The target was a PEP-CTERM protein-sorting domain-containing protein from Rhodocyclus, and the chain shown may be one domain of it. The binder was a nanobody of 118 residues. Structures and outcomes alike were computed, from predicted models of the complex, and nothing was measured in an assay.

Target sequence: MKKTLLVLALAFSAQAYAVQPATANTVIDFESLAHDQEIAYLDAGYSHIEDGFSVSTLATNFGFSVWGSASPFFTGSTSLINDSDSGLTRLSQIGGGLFALKSIDLAAMFPGLGEEATTVTFTGLKSDSSRVTQSFSVAASGVQTFSFGSEFTQLSSVTWSNDAYYTQFDNINVAAVPEPETYALFLAGLGLLALARRRRSL

The target site combined strand residues, chiefly Ile39 to Leu42, Ser65, Trp67 and Ile81, with surrounding loops. It offered aromatic surface (Phe62, Phe73, Phe110, Tyr165, Tyr166) and several acidic residues (Glu38, Asp83, Asp85, Glu115, Glu116). Residues of both chains are numbered sequentially, not by an antibody scheme.

Starting binder sequence: QVQLVETGGGLVQAGGSLRLSCATSGFISDSPDSGWYRQAPGKERELVASILSSGKTLYADSVKGRFTISRDNAKNTISLEMNSLKPDDTAVYYCNIRTRTSTSPFNWGQGTQVTVSS

Here is the predicted structure of the unmutated complex.
């Protein structure tokens, strides 16, 4: 019985390692929100769930907008716009897991309207409660892909805001970070200690 | 349904000025943005200027530096100050607010005619 439990703990640990892809990328592309009208409005309480991730607003006054294919401001891909002044958008993994943020696509809300470039600042909350920041300058026209620095890993969440003008965001490229390796080794160690104790007491 | 009434249009000579005003039954503070649009003969309706709930403004390149959008939340009005008018500004001008009702078509008023003679 005790040796069987130890073998099962090690077997679970090995299976966890073998099953989890450490570097698999996922792109949150919002295509489930695509529509053929000019615009759709999502309430502030709406959370977008895609591929195990949640995208929500921390603002309470306005939610998200979605340009549709009938809009001259549609970039050719479905995106979200946080409609709140200085409203924070939050990205997190369902279940509270850690992740890396690799890249994001950004565009002005009204591309080609001659608006100034605007700054978008991303804040990553790391697993140790420290914070990292990175800012991008979003041009008044076109869609730009921005890459995050190597410090945007081991994240529990990411937030960003509309600084001066609203922006469209799309194609959020994330990678889940495997957690169970250290935890599995800890459980295996506890099992081995428990087995060693019982052998001594005999 | 939001009701919109545009006023202040007219005939002016090139280089002249007009001030458009928009009264609306919807609260402009309940909209993320408000704007002025125009439609010239034979053209599609185009966004000319927008004012965001933050107070930040956006302009089409063709009017930047000449037109100024403003709003007064207490009076629930949106205005467009038009200076240095050109014949190409001749159009019917419409105001609009985005509503919280998603996928609803924009609700348009009758607009106000602006005619700029050369």
């Amino acid at each position: 019985m005790k040796k069987t439990l130890l073998v099962l703990a090690l077997a679970f640990s090995a299976q966890a390692y073998a099953v989890q892809p450490a570097t698999a990328n996922t792109v949150i592309d919002f295509e489930s929100l695509a529509h053929d009208q000019e615009i759709a409005y999502l309430d502030a309480g709406y959370s977008h769930i895609e591929d195990g991730f949640s995208v929500s607003t921390l603002a309470t006054n306005f939610g998200f907008s979605v340009w549709g294919s009938a809009s001259p401001f549609f970039t050719g891909s479905t995106s979200l716009i946080n409609d709140s002044d200085s409203g924070l958008t939050r990205l997190s993994q369902i279940g509270g897991g850690l992740f890396a943020l690799k890249s994001i696509d950004l565009a002005a809300m009204f591309p080609g309207l001659g608006e100034e470039a605007t700054t978008v600042t991303f804040t990553g909350l790391k697993s140790d409660s420290s914070r990292v920041t990175q800012s991008f300058s979003v041009a008044a026209s076109g869609v730009q892909t921005f890459s995050f620095g190597s410090e945007f890993t081991q994240l529990s969440s990411v937030t960003w805001s509309n600084d001066a003008y609203y922006t469209q965001f799309d194609n959020i490229n994330v990678a889940a970070v495997p957690e169970p390796e250290t935890y599995a080794l800890f459980l295996a160690g506890l099992g081995l200690l428990a087995l060693a104790r019982r052998r001594r007491s005999l | 349904q939001v009701q919109l009434v545009e006023t202040g249009g007219g005939l002016v000579q090139a280089g002249g000025s007009l001030r458009l005003s928009c009264a609306t039954s919807g609260f402009i503070s309940d909209s993320p943005d408000s704007g002025w649009y125009r439609q010239a003969p034979g053209k599609e309706r185009e966004l000319v200027a927008s004012i965001l709930s933050s107070g930040k403004t956006l302009y089409a390149d063709s009017v930047k530096g000449r037109f100024t959008i403003s709003r007064d939340n207490a009076k629930n009005t949106i205005s467009l100050e038009m200076n240095s008018l050109k014949p190409d500004d001749t159009a019917v001008y419409y105001c609009n607010i985005r509503t919280r009702t998603s996928t609803s078509p924009f609700n348009w008023g009758q607009g106000t005619q602006v005619t700029v003679s050369s």

In the starting model, CDR3 of the binder lay along target residues 38 to 40 and reached Asp83, while CDR2 and framework residue Leu47 covered the aromatic patch around Phe110 and Tyr165.

Binding to the target was examined first for the Arg98Leu mutant, in CDR3, and the predicted result was a large loss relative to the best design so far, which remained the starting binder. Arg98 had packed against target Ile39, hydrogen-bonded to Ser65 and formed a salt bridge with Asp83. Leu98 could not be placed reliably against the target. The likely reason is that leucine has neither the charge nor the polar group to replace those bonds.

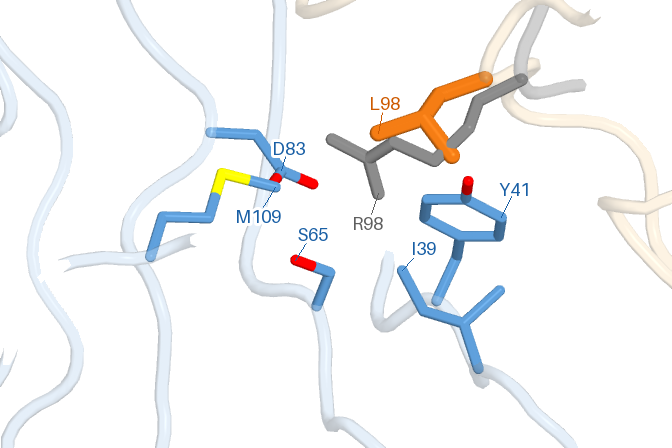
Close-up of Arg98Leu, with the old side chain in gray, the new one in orange and target residues, including Ile39, Ser65 and Asp83, in blue. Only one of the repeated predictions is pictured each time, with dashes for its possible hydrogen bonds; only those that persist from model to model count as bonds in the text.

Should the binder carry Lys56Ile, in CDR2, its affinity for the target was predicted to fall far below that of the best design so far, which was kept. Lys56 had packed on target Ala164 and Tyr165; with Ile56 the model gave no dependable placement. The change removed a positive charge and a long, flexible chain, but the old contacts alone do not explain so large a loss.

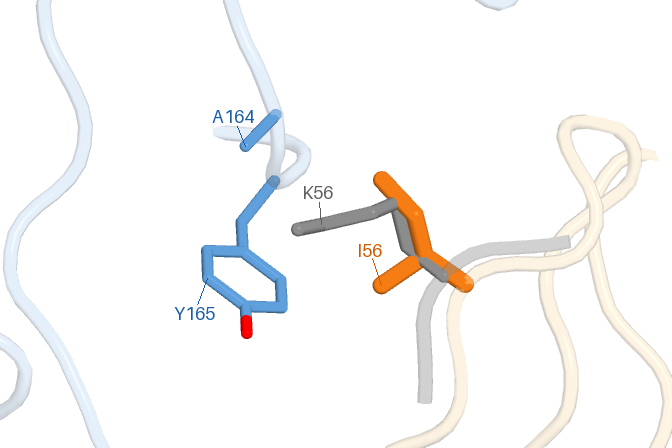
Close-up of Lys56Ile beside target residues Ala164 and Tyr165.

Arg98Lys was predicted to weaken binding to the target severely, and the best design so far stood. This change kept the positive charge that had faced target Asp83, yet the contacts with Ile39, Ser65 and Asp83 could not be modelled with confidence. Charge alone was apparently not enough; arginine's larger, more polar head group probably mattered too.

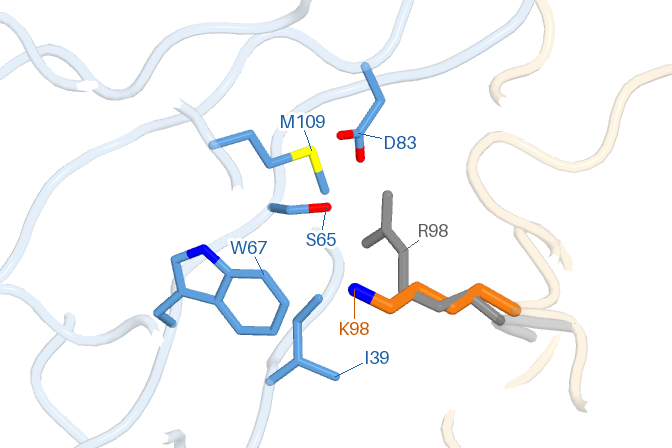
Close-up of Arg98Lys, laid onto the earlier design's pose, with target residues Ile39, Ser65, Trp67 and Asp83.

For the Phe106Asn mutant, in CDR3, predicted affinity decreased plainly relative to the best design so far, so Phe106 was retained. Phe106 had packed on target Glu38, and Asn106 made only marginal contact there. Asparagine is smaller and not aromatic, which probably cost contact surface.

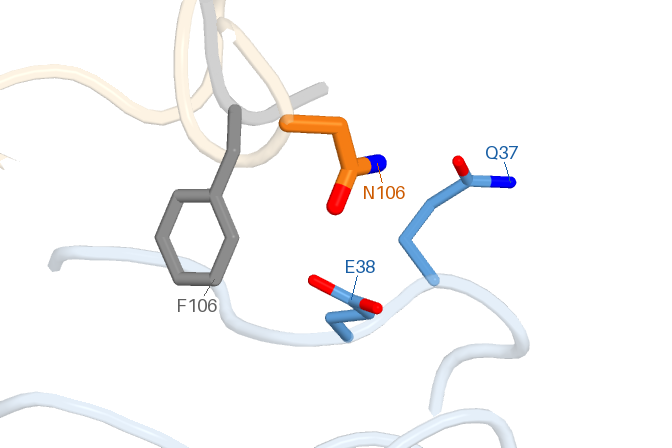
Close-up of Phe106Asn near target residues Gln37 and Glu38.

The modelled outcome of Ser102Thr, also in CDR3, was a complex about as stable as before, and the change was not carried forward. Ser102 had made slight contact with target Ile39 and Tyr41; Thr102 packed more fully on Tyr41. Elsewhere, binder Lys56 lost its packing on Ala164, which may have offset the gain.

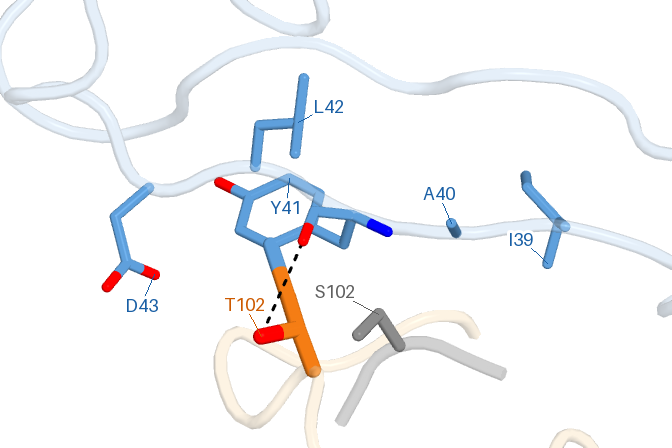
Close-up of Ser102Thr with target residues Ile39, Tyr41 and Asp43 among those drawn.

Binding was next examined for the Arg98Ile mutant, and the prediction was a large loss relative to the best design so far, which did not change. The arginine's packing on target Ile39, its hydrogen bond to Ser65 and its salt bridge with Asp83 had no reliable replacement in the model. Isoleucine, like leucine, is uncharged and nonpolar, so it probably left the polar partners unsatisfied.

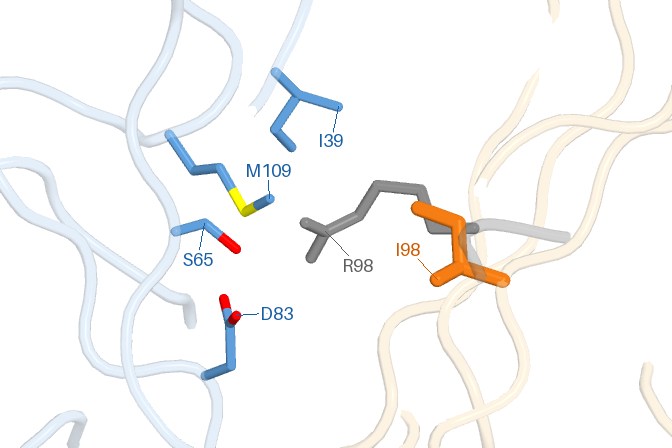
Close-up of Arg98Ile, laid onto the earlier design's pose, with target residues Ile39, Ser65 and Asp83.

Should the binder carry Ser102Trp, its affinity for the target was predicted to hold about steady, and Ser102 stayed in the best design so far. The small serine had only grazed target Ile39 and Tyr41, whereas Trp102 packed on Tyr41. The added aromatic surface evidently brought no net benefit, and the contacts do not show why.

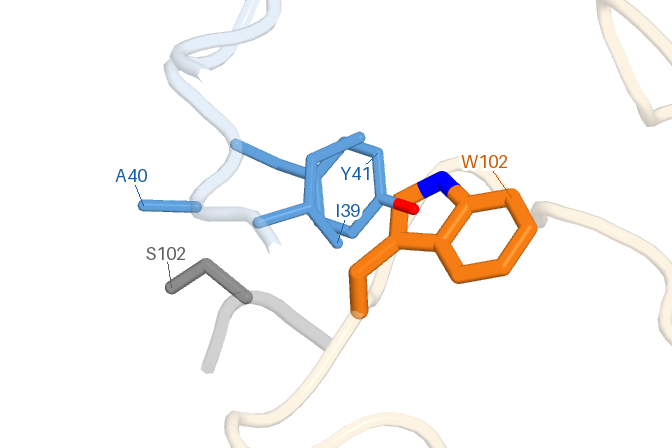
Close-up of Ser102Trp with target residues Ile39, Ala40 and Tyr41.

Leu52Phe, in CDR2, left predicted binding to the target about unchanged, and the best design so far kept its leucine. Leu52 had packed on target Tyr165 and Tyr166; Phe52 held both and added Phe110. Both side chains are hydrophobic, which probably explains why either was accepted on this aromatic patch.

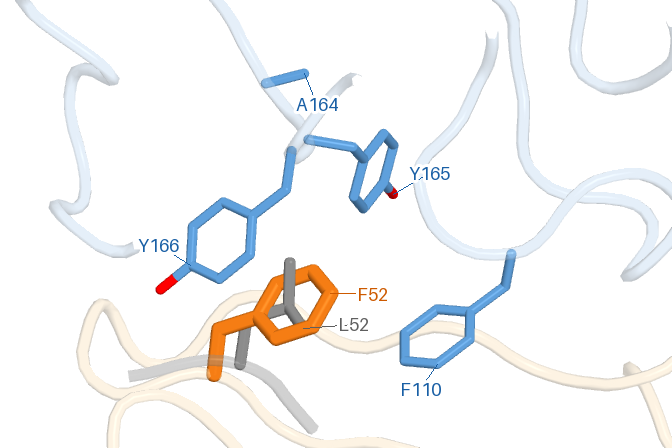
Close-up of Leu52Phe with target residues Phe110, Ala164, Tyr165 and Tyr166.

For the Asp30Asn mutant, in CDR1, predicted affinity roughly matched that of the best design so far, and the change was not adopted. Both residues only skimmed target Phe62. Asparagine is close to aspartate in size but lacks its charge, so that charge seemingly counted for little here.

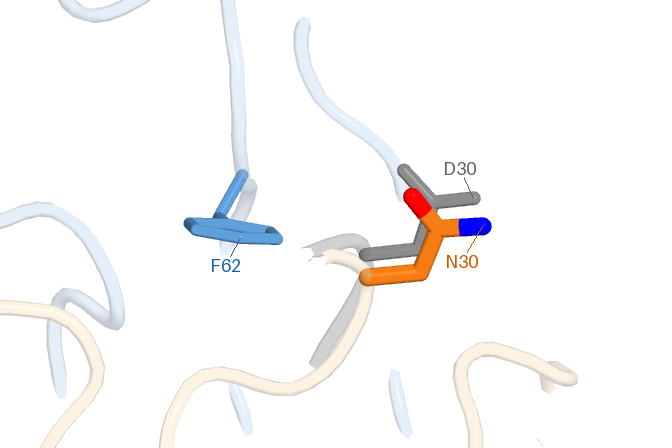
Close-up of Asp30Asn beside target residue Phe62.

The modelled outcome of Phe106Asp was a plainly less stable complex with the target, and Phe106 remained in the best design so far. The packing on target Glu38 disappeared, and Asp106 found no lasting contact of its own. Loss of the large aromatic ring is the likely cause, as it would be for asparagine; a second negative charge near Glu38 may have added to it.

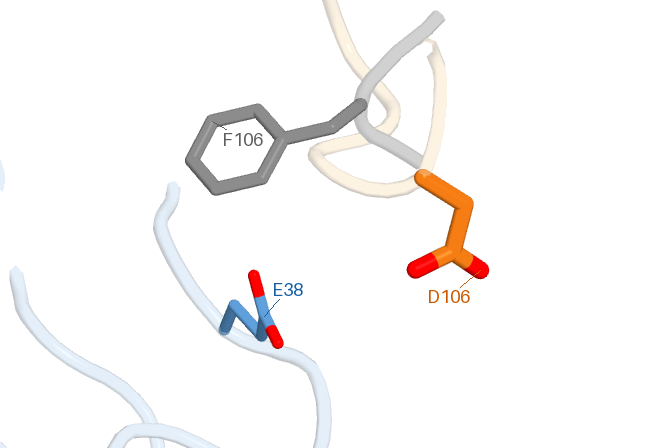
Close-up of Phe106Asp beside target residue Glu38.

Binding to the target was then examined for the Arg100Gly mutant, in CDR3, and the prediction was a large loss relative to the best design so far, which was retained. The side chain of Arg100 had hydrogen-bonded to the backbone of target Asn61 and packed on Phe62. Glycine has no side chain with which to do either, and the model gave no trustworthy placement.

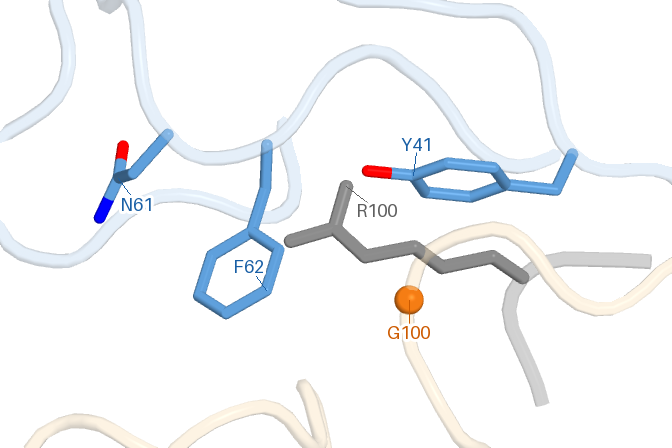
Close-up of Arg100Gly, laid onto the earlier design's pose, with target residues Tyr41, Asn61 and Phe62.

Should the binder carry Ser54His, in CDR2, its affinity for the target was predicted to fall plainly, and Ser54 was kept. Ser54 had packed on target Asp85; the side chain of His54 instead hydrogen-bonded to the backbone of Ala164. Binder Pro32 also gained packing on Tyr166, and binder Trp108 a hydrogen bond to Glu38. These contacts do not explain the loss, though histidine's greater bulk may have been a burden.

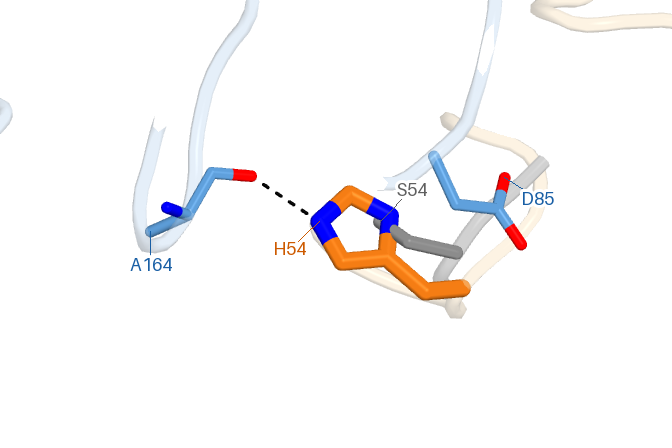
Close-up of Ser54His with target residues Asp85 and Ala164.

Pro105Gly, in CDR3, was predicted to strengthen binding to the target plainly, and the mutant became the best design so far. Pro105 had no lasting contact with the target, whereas Gly105 formed a backbone-to-backbone hydrogen bond with target Ile39. Glycine's freer backbone probably allowed this where proline's ring had not. Binder Ser54 lost its packing on Asp85, evidently a tolerable price.

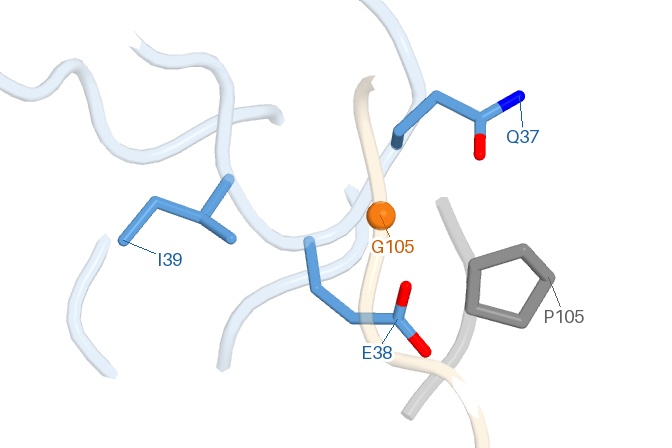
Close-up of Pro105Gly with target residues Gln37, Glu38 and Ile39.

For the Tyr59Val mutant, at the end of CDR2 and built on the Gly105 binder, predicted affinity decreased plainly relative to the best design so far, so Tyr59 stayed. Tyrosine and valine alike made only glancing contact with target Leu113 and Gly114. The contacts therefore do not account for the loss; valine is smaller and lacks the aromatic ring, which may matter in ways they do not capture.

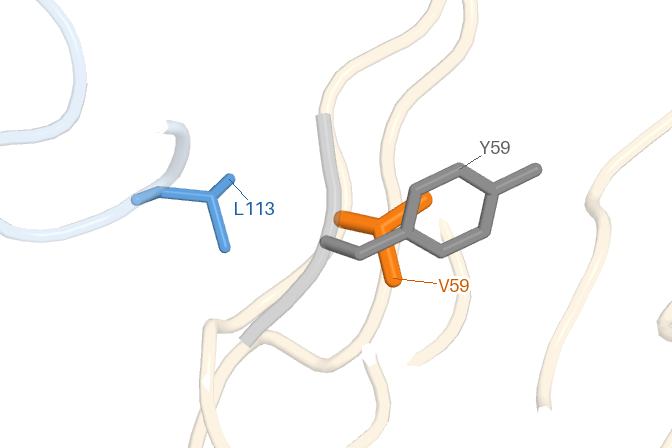
Close-up of Tyr59Val beside target residue Leu113.

The modelled outcome of Ser104Thr, in CDR3 and also built on the Gly105 binder, was a plainly more stable complex with the target, and the change was carried forward. Ser104 had made slight contact with target Gln37, Ile39 and Ala40; Thr104 packed firmly on Gln37. Threonine's extra methyl group probably supplied the added contact.

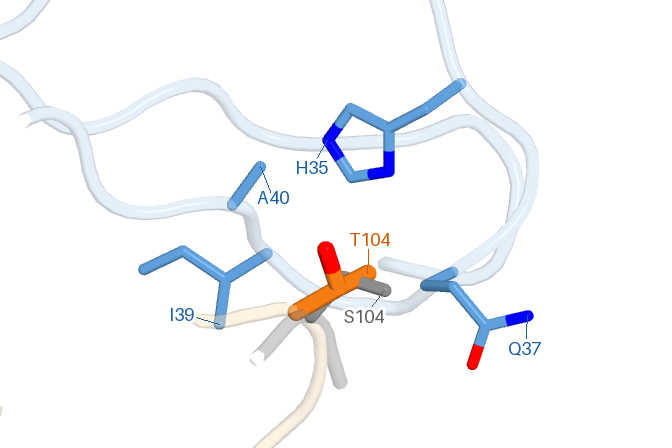
Close-up of Ser104Thr with target residues His35, Gln37, Ile39 and Ala40.

The overall best design was thus the starting binder with Pro105Gly and Ser104Thr, predicted to bind far better than the start.

Final binder sequence: QVQLVETGGGLVQAGGSLRLSCATSGFISDSPDSGWYRQAPGKERELVASILSSGKTLYADSVKGRFTISRDNAKNTISLEMNSLKPDDTAVYYCNIRTRTSTTGFNWGQGTQVTVSS

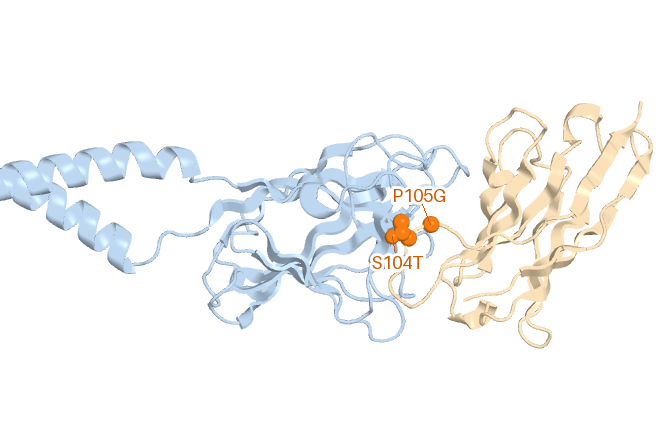
The whole final complex, with the target in pale blue, the binder in pale orange and the side chains that differ from the start, at positions 104 and 105, as orange spheres.

In the final model, Arg98 kept its bonds to target Ser65 and Asp83, Gly105 kept its backbone bond to Ile39, and Phe106 packed on Glu38, Ile39 and Trp67.

For this target, the predictions favor a binder whose CDR3 runs along target residues 37 to 43. Position 98 called for arginine: lysine, leucine and isoleucine all failed badly in the models. Arginine was also favored at position 100, though only glycine was tried against it, and lysine at 56, where only isoleucine was tested. Position 106 favored a large aromatic side chain over small polar or acidic ones. Glycine at 105 and threonine at 104 were each predicted to help, the latter with Gly105 already present. Tyrosine at 59 and serine at 54 were better left alone, for reasons the contacts leave unclear. Positions 30, 52 and 102 tolerated the changes tried, so extra contact there did not promise stronger predicted binding. Above all, the predictions advise against removing the arginines that meet the target's polar and acidic groups, or trimming the aromatic residue beside Glu38.